Target, a fungal ribosomal protein/NADH dehydrogenase domain-containing protein: MASALRKALPAAVREIRILACQTSEQSAGARNFIQKAYLDVKKANPDLPIMFREAQGTPARAFVRLERGVERQVSLSGAADSAEVEKRIASILPS

Starting nanobody (VHH): QVQLQESGGGLVQPGGSLRLSCAASGTIISKITIGWYRQAPGKERELVASIFAFDLTNYAESVEGRFTISRDNVKNTLYLQMNSLKPEDTAMYYCRDTDTGSWGQGTQVTVSS

Co-folded model of the target and the binder:
């Protein structure tokens, strides 16, 4: 299904950073996002940095950096799949 | 200042193979998302393959099963093994540090009889 992120995102979005654990169940959705959605999101937003960082033992989380240094964040811990991760990240994007 | 230098391109017949290399400096490729893009004449650059900090990989549908992305963390070098090459794979190939947006200079791959 189409998702809120697999399209051109608002110009104010300057960076998305995702922290995830390689093996933990609480990060399973974040890993699923990498496998299922990343290429489509990047295709729609070719110049938007989308970073993945390993954070062993740390609950999964996304950060969205906006213009003028503004940053928002949302938990990804416990998200079951990419669709939930995409929804949570979309919830912190500017309208 | 990330610097990326591609090599390994060339002219090859259909069905042939090439291995592209991307030597990186100013970053540690085991800790970032880095990938290969290509640009065919008259087309936009497209992401072909990515490798993530977890060694997870993605491939564009057009190359899946034929191309393999990998990296050598000791040499800080990214690779793209391209097998079963087709004329439609003809393009300039670039590596890119997708965390910073830095591009390499590109290496030409031409698949022609």
């Amino acid at each position: 299904m189409a998702s809120a992120l697999r399209k051109a995102l608002p110009a104010a979005v300057r960076e998305i950073r995702i922290l995830a654990c390689q093996t933990s169940e609480q990060s399973a959705g974040a890993r699923n996002f990498i496998q299922k959605a990343y290429l489509d999101v990047k295709k729609a937003n070719p110049d938007l940095p989308i970073m993945f960082r390993e954070a062993q033992g740390t609950p999964a989380r996304a950060f969205v950096r906006l213009e003028r240094g503004v940053e928002r964040q949302v938990s990804l811990s416990g998200a079951a799949d990419s669709a939930e991760v995409e929804k949570r990240i979309a919830s912190i994007l500017p309208s | 200042q990330v610097q990326l230098q591609e090599s390994g391109g060339g002219l090859v017949q259909p069905g042939g193979s090439l291995r592209l290399s991307c030597a990186a400096s100013g970053t540690i490729i085991s800790k970032i998302t880095i990938g290969w893009y290509r640009q065919a004449p008259g087309k936009e650059r497209e992401l072909v393959a990515s490798i993530f900090a977890f060694d997870l990989t993605n491939y564009a549908e057009s190359v899946e099963g034929r191309f393999t992305i990998s990296r050598d963390n000791v040499k800080n070098t990214l690779y793209l093994q391209m097998n079963s090459l087709k004329p439609e794979d003809t393009a300039m190939y670039y590596c890119r540090d997708t965390d910073t947006g830095s591009w390499g200079q590109g290496t030409q791959v031409t698949v022609s009889s």

The site combined a helical face (Arg31 to Lys42), neighbouring strands (Ala20 and Ile50 to Glu54) and loops carrying Cys21, Gln22, Pro46, Asp47 and Pro49. The nanobody's CDR2 and framework Leu47 covered the helix, with CDR2 also reaching the strands, while CDR3 met target Tyr38, Pro46, Asp47, Met51 and Arg53.

All structures and binding effects were predicted by computation, not measured in experiments. Residues are numbered sequentially along each chain, without an antibody numbering scheme. Each design was made from the running best and compared with it, and its mutations were kept only if it scored higher.

## Design 1

Y59H + G101L scored above the starting nanobody and became the running best. In CDR3, Gly101 had made no lasting contact, whereas leucine lay against target Asp47 and Pro49. In CDR2, His59 only grazed target Leu39, as tyrosine had. The added nonpolar surface against the proline ring was the likelier source of the gain, although neither mutation was tested alone.

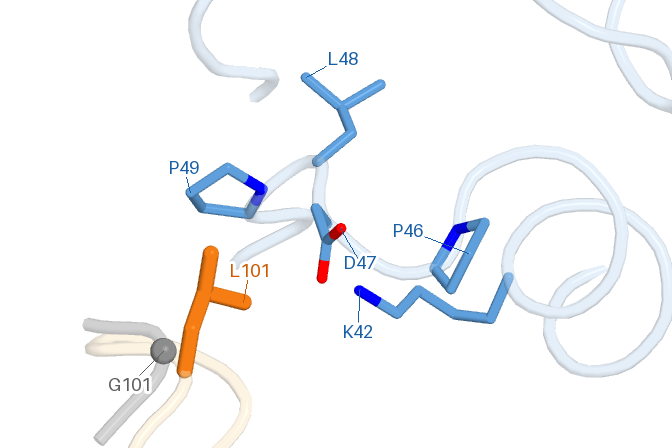
G101L near target Pro46, Asp47 and Pro49, with the old side chain in gray, the new one in orange and target residues in blue. These views use one predicted model apiece and draw its polar contacts as dashes; the description keeps to bonds found in a majority of the models.

## Design 2

F52Y was predicted to be severely damaging. The binder's Phe52, in CDR2, had nestled among target Ile34, Tyr38 and Phe52, and with tyrosine the complex could not be modelled reliably. Tyrosine adds only a hydroxyl, so this hydrophobic patch probably lacked the room or the polar partner to accept it.

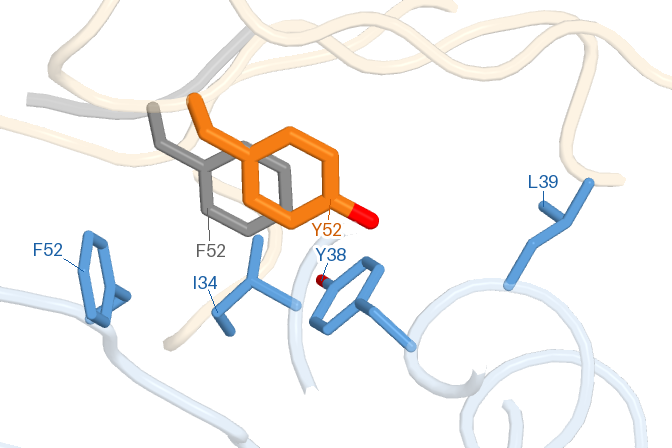
F52Y beside target Ile34, Tyr38, Leu39 and Phe52.

## Design 3

With I32V + L56A + R96Y, predicted affinity decreased sharply. Ile32 in CDR1 had only brushed target Arg53, but Leu56 in CDR2 had covered target Arg31 and Ile34. Arg96 in CDR3 had formed a salt bridge with target Asp47 and a hydrogen bond to the Pro46 backbone, while lying near the like-charged Lys42. No dependable pose emerged. Shortening Leu56 may have stripped away useful packing, but the three effects could not be separated.

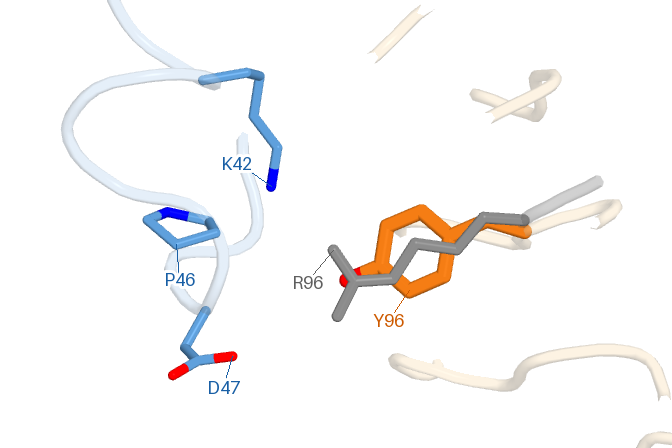
R96Y beside target Lys42, Pro46 and Asp47.

## Design 4

F54Q + N58Y scored far below the running best. In CDR2, Phe54 had rested against target Ala20, Cys21, Gln22 and Glu54, while Asn58 had hydrogen-bonded to the backbone of target Ile34 and touched Leu39. The variant's placement was uncertain. Either losing a flat aromatic face or forcing a bulky ring against the helix could have been responsible.

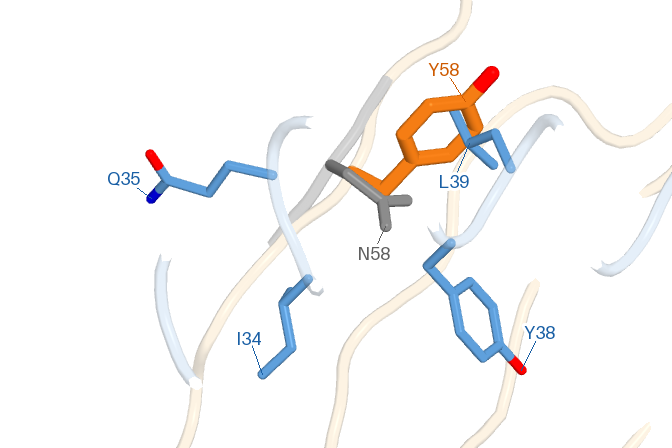
N58Y near target Ile34, Gln35, Tyr38 and Leu39, with the variant laid onto the earlier design's pose.

## Design 5

The F52W + D99L variant was predicted to bind much more weakly, and it had no convincing pose. Tryptophan may have overfilled the patch formed by target Ile34, Tyr38 and Phe52. In CDR3, Asp99 had contacted target Met51 and formed a salt bridge with Arg53, which leucine cannot do. Either change might have sufficed.

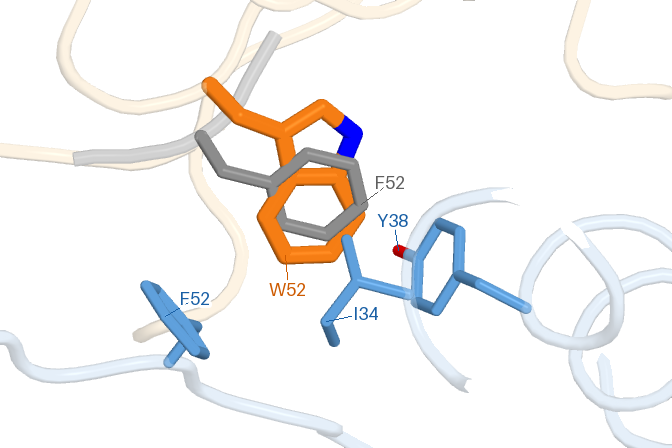
F52W beside target Ile34, Tyr38 and Phe52.

## Design 6

T33V raised predicted affinity greatly and gave a new running best. Thr33 in CDR1 had only skimmed target Tyr38, Ile50 and Phe52, whereas valine settled against Met51 and Phe52. The two side chains are similar in shape, so replacing a hydroxyl with a methyl probably turned a poorly used polar group into productive contact with the strand.

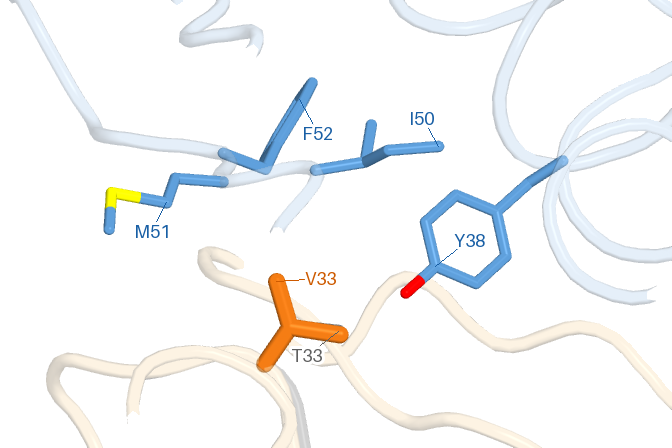
T33V beside target Tyr38, Ile50, Met51 and Phe52.

## Design 7

V33D + T57H + R96S was predicted to be advantageous and became the running best. Asp33 exchanged valine's packing for a hydrogen bond to the backbone of target Phe52 and a salt bridge with Arg53. An exposed strand backbone beside a positive charge is a natural setting for a carboxylate. His57 in CDR2 remained marginal to target Gln35. Ser96 gave up arginine's bonds to target Pro46 and Asp47, but also removed the positive charge near Lys42.

Elsewhere, binder Leu56 and Asn58 gained contact with target Gln35, and Thr98 gained a backbone hydrogen bond with Lys42. Binder Lys31 lost its backbone hydrogen bond with target Arg53, and Leu101 left Asp47 and Pro49. This design alone could not apportion the gain.

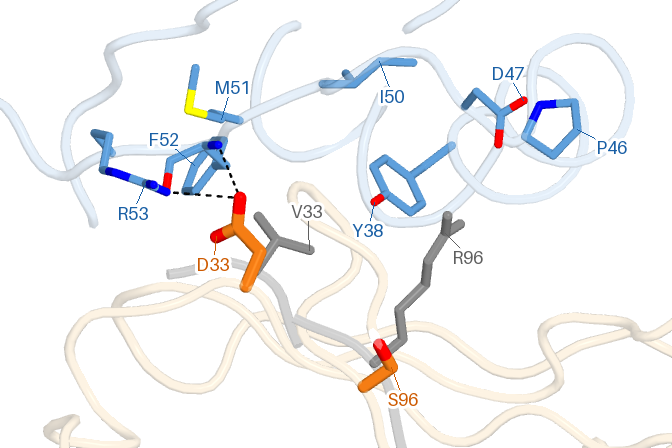
V33D + R96S near target Pro46, Asp47, Phe52 and Arg53.

## Design 8

Predicted affinity was far lower for D33V + H57T + T98D. Val33 touched target Tyr38, Met51 and Phe52 but could not keep aspartate's polar bonds, and Thr57 made no persistent contact. In CDR3, Asp98 leaned on target Lys42 without threonine's hydrogen bonds to Tyr38 and Lys42. Polar interactions thus disappeared at two positions, and either loss could have contributed.

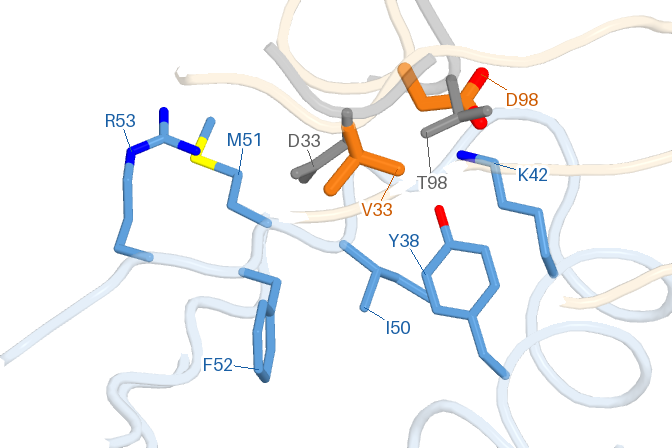
D33V + T98D near target Tyr38, Lys42, Phe52 and Arg53.

## Design 9

D33V alone scored well below the running best. Valine again lay against target Tyr38, Met51 and Phe52, at the expense of the backbone hydrogen bond and the Arg53 salt bridge. Binder Asn58, Thr98 and Asp99 also lost contacts. This single reversal isolated the value of Asp33: valine had improved on threonine, but well-placed polar bonds apparently counted for more than its packing.

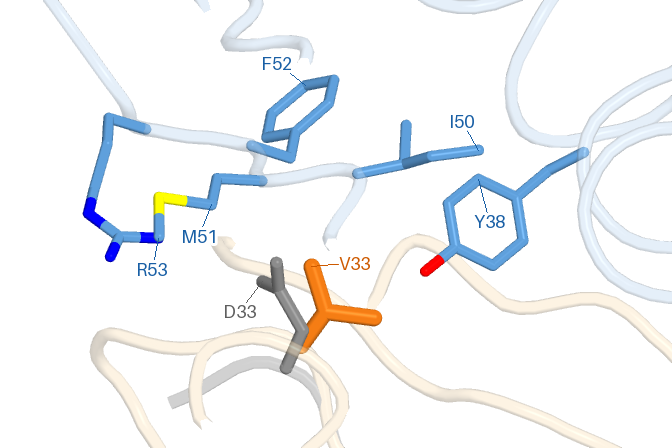
D33V beside target Tyr38, Met51, Phe52 and Arg53.

## Design 10

D33V + N58G + S96R was predicted to be highly damaging. Arg96 regained its bonds to target Pro46 and Asp47, along with its proximity to Lys42. However, Val33 lacked aspartate's polar bonds to the strand, and Gly58 lost the hydrogen bond to target Ile34 and most contact with the helix. Because D33V was so costly alone, the price of N58G remained unclear.

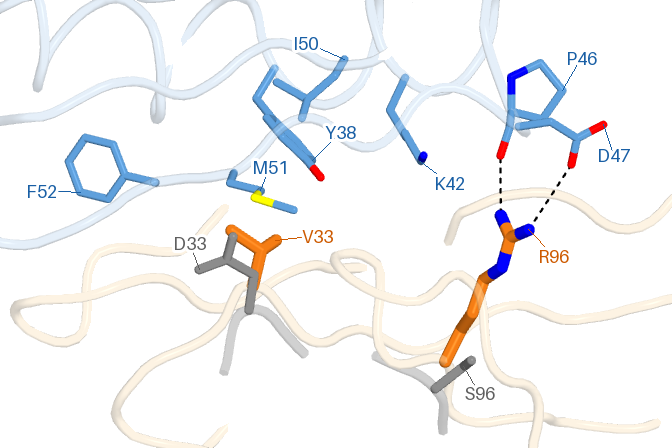
D33V + S96R near target Lys42, Pro46, Asp47, Met51 and Phe52.

## Design 11

Predicted affinity dropped steeply with D33V + T98D. This time Asp98 kept a hydrogen bond to target Tyr38 and touched Lys42, but Val33 again offered only nonpolar contact. A new acid in CDR3 apparently could not replace the one facing target Arg53.

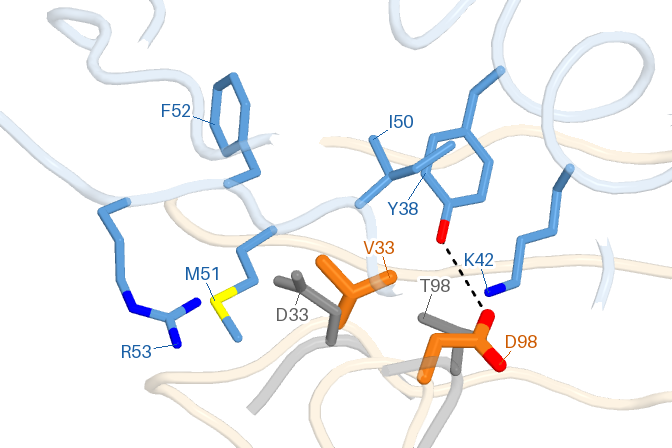
D33V + T98D near target Tyr38, Lys42, Met51, Phe52 and Arg53.

## Design 12

D33V + S96R was predicted to bind far more weakly. Val33 met target Met51 and Phe52, and Arg96 restored the salt bridge with Asp47, while binder Thr98 lost its hydrogen bond to target Tyr38. The bridge to Asp47, made beside the repelling Lys42, did not compensate for losing Asp33.

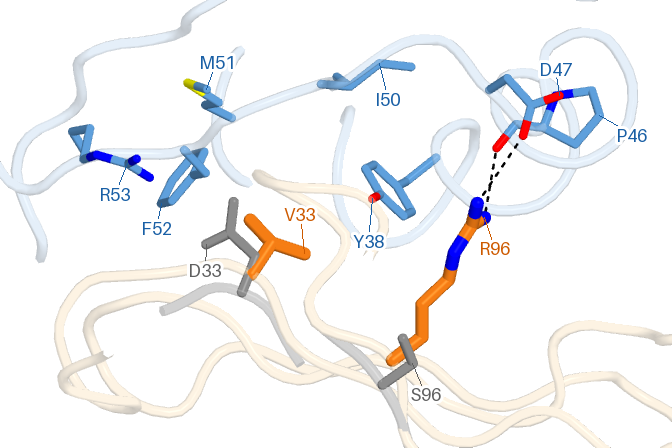
D33V + S96R near target Pro46, Asp47, Phe52 and Arg53.

## Design 13

F54L + H59W scored far below the running best. Leu54 still reached target Gln22 and Glu54 and made a backbone hydrogen bond with Gln22, but it lost the ring's contacts with Ala20, Cys21 and Phe52. Binder Ala53 also parted from target Phe52. Trp59 stayed at the fringe of target Leu39, so reduced coverage at position 54 was the more plausible cause.

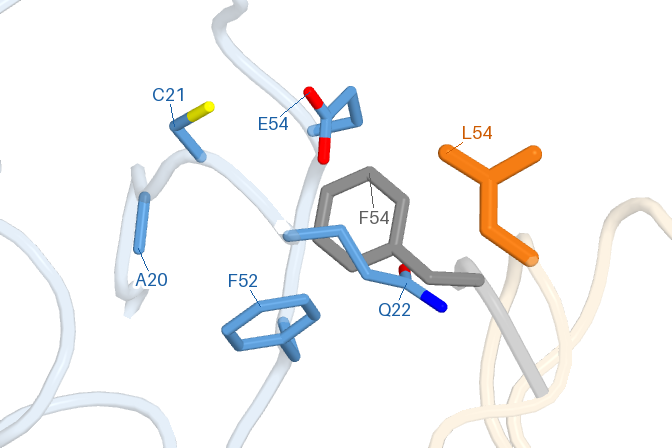
F54L beside target Ala20, Cys21, Gln22, Phe52 and Glu54.

## Design 14

S96R + T98D was predicted to be tolerated, scoring about level with the running best without replacing it. Arg96 recovered its bonds to target Pro46 and Asp47, while Asp98 lost threonine's hydrogen bonds and only grazed Tyr38, Lys42 and Pro49. Gains and losses may have cancelled. With Asp33 retained, the two mutations together cost little, which supported D33V as the main liability in designs 11 and 12.

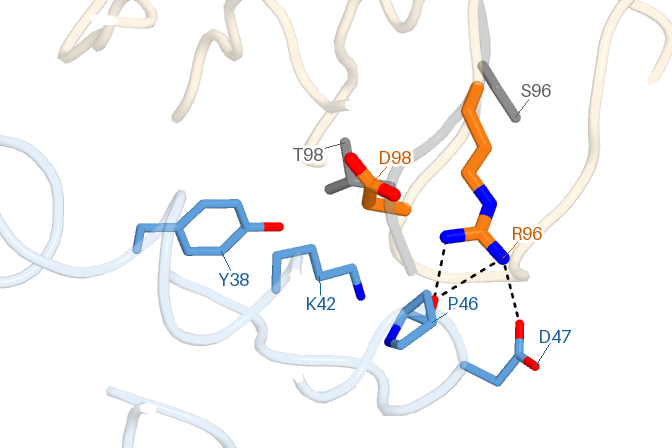
S96R + T98D near target Tyr38, Lys42, Pro46 and Asp47.

## Design 15

For D33G + L56M + H59F, predicted affinity was much lower. Gly33 had no lasting hold on the target. Met56 preserved leucine's contacts with target Arg31, Ile34 and Phe52 but not Gln35, and Phe59 remained peripheral. Binder Thr98 also lost its hydrogen bonds. Removing Asp33 was a sufficient likely cause, leaving methionine's own effect unresolved.

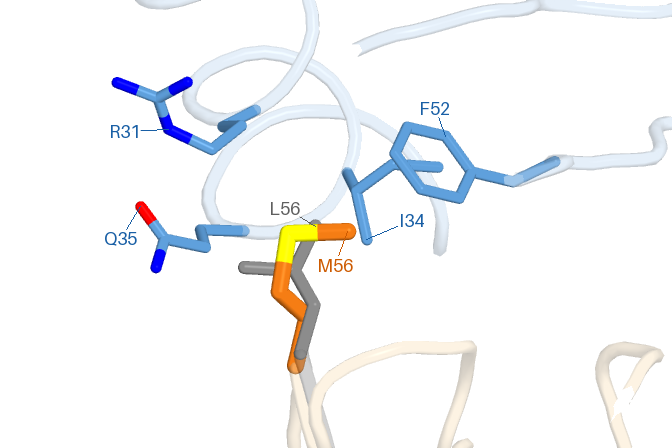
L56M beside target Arg31, Ile34, Gln35 and Phe52.

## Design 16

F54Y + L56I + H57N caused a large decrease in predicted affinity and left no trustworthy pose. His57 had scarcely met target Gln35, but Phe54 and Leu56 had together spanned the strands and helix. An added hydroxyl or a side chain branching closer to the backbone may have disturbed that fit, though the mutations were not separated.

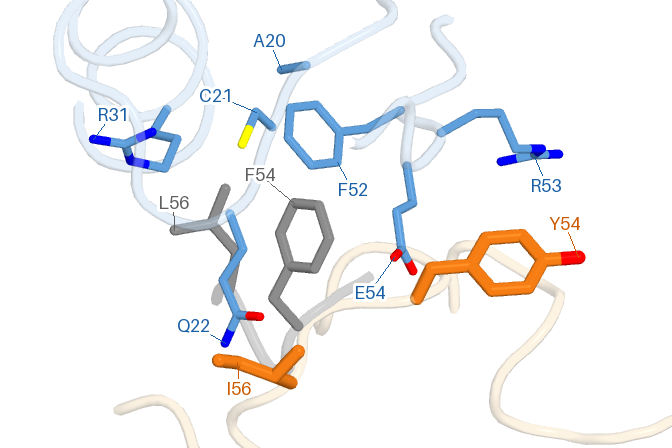
F54Y + L56I near target Ala20, Gln22, Arg31, Phe52 and Glu54, with the variant laid onto the earlier design's pose.

## What the target favored

Design 7 was the best overall, carrying T33D + T57H + Y59H + R96S + G101L relative to the start. It scored far above the starting nanobody, and its interface was modelled with confidence.

Final sequence: QVQLQESGGGLVQPGGSLRLSCAASGTIISKIDIGWYRQAPGKERELVASIFAFDLHNHAESVEGRFTISRDNVKNTLYLQMNSLKPEDTAMYYCSDTDTLSWGQGTQVTVSS

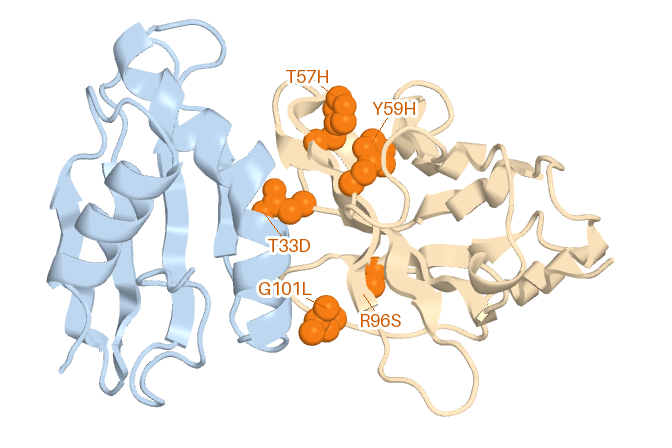
The final complex, with the target in pale blue, the binder in pale orange and side chains that differ from the start as orange spheres.

The predictions favored a hydrophobic core flanked by polar anchors. Binder Phe52, Phe54 and Leu56 formed the core around target Ile34, Tyr38 and Phe52, supported by framework Leu47, which was never varied. Aspartate at binder position 33 was the best-supported anchor, engaging the backbone of target Phe52 and the charge of Arg53. Binder Asp99 also paired with Arg53, and Asn58 hydrogen-bonded to the helix backbone, although these were only changed in combinations.

Binder positions 96 and 98 accepted either serine with threonine or arginine with aspartate, while 57 and 59 stayed peripheral. The predictions argued most directly against replacing Asp33 with valine or adding a hydroxyl to binder Phe52. Less directly, they disfavored a larger ring at 52 and substitutions at 54, 56, 58 or 99, even conservative ones at 54 and 56.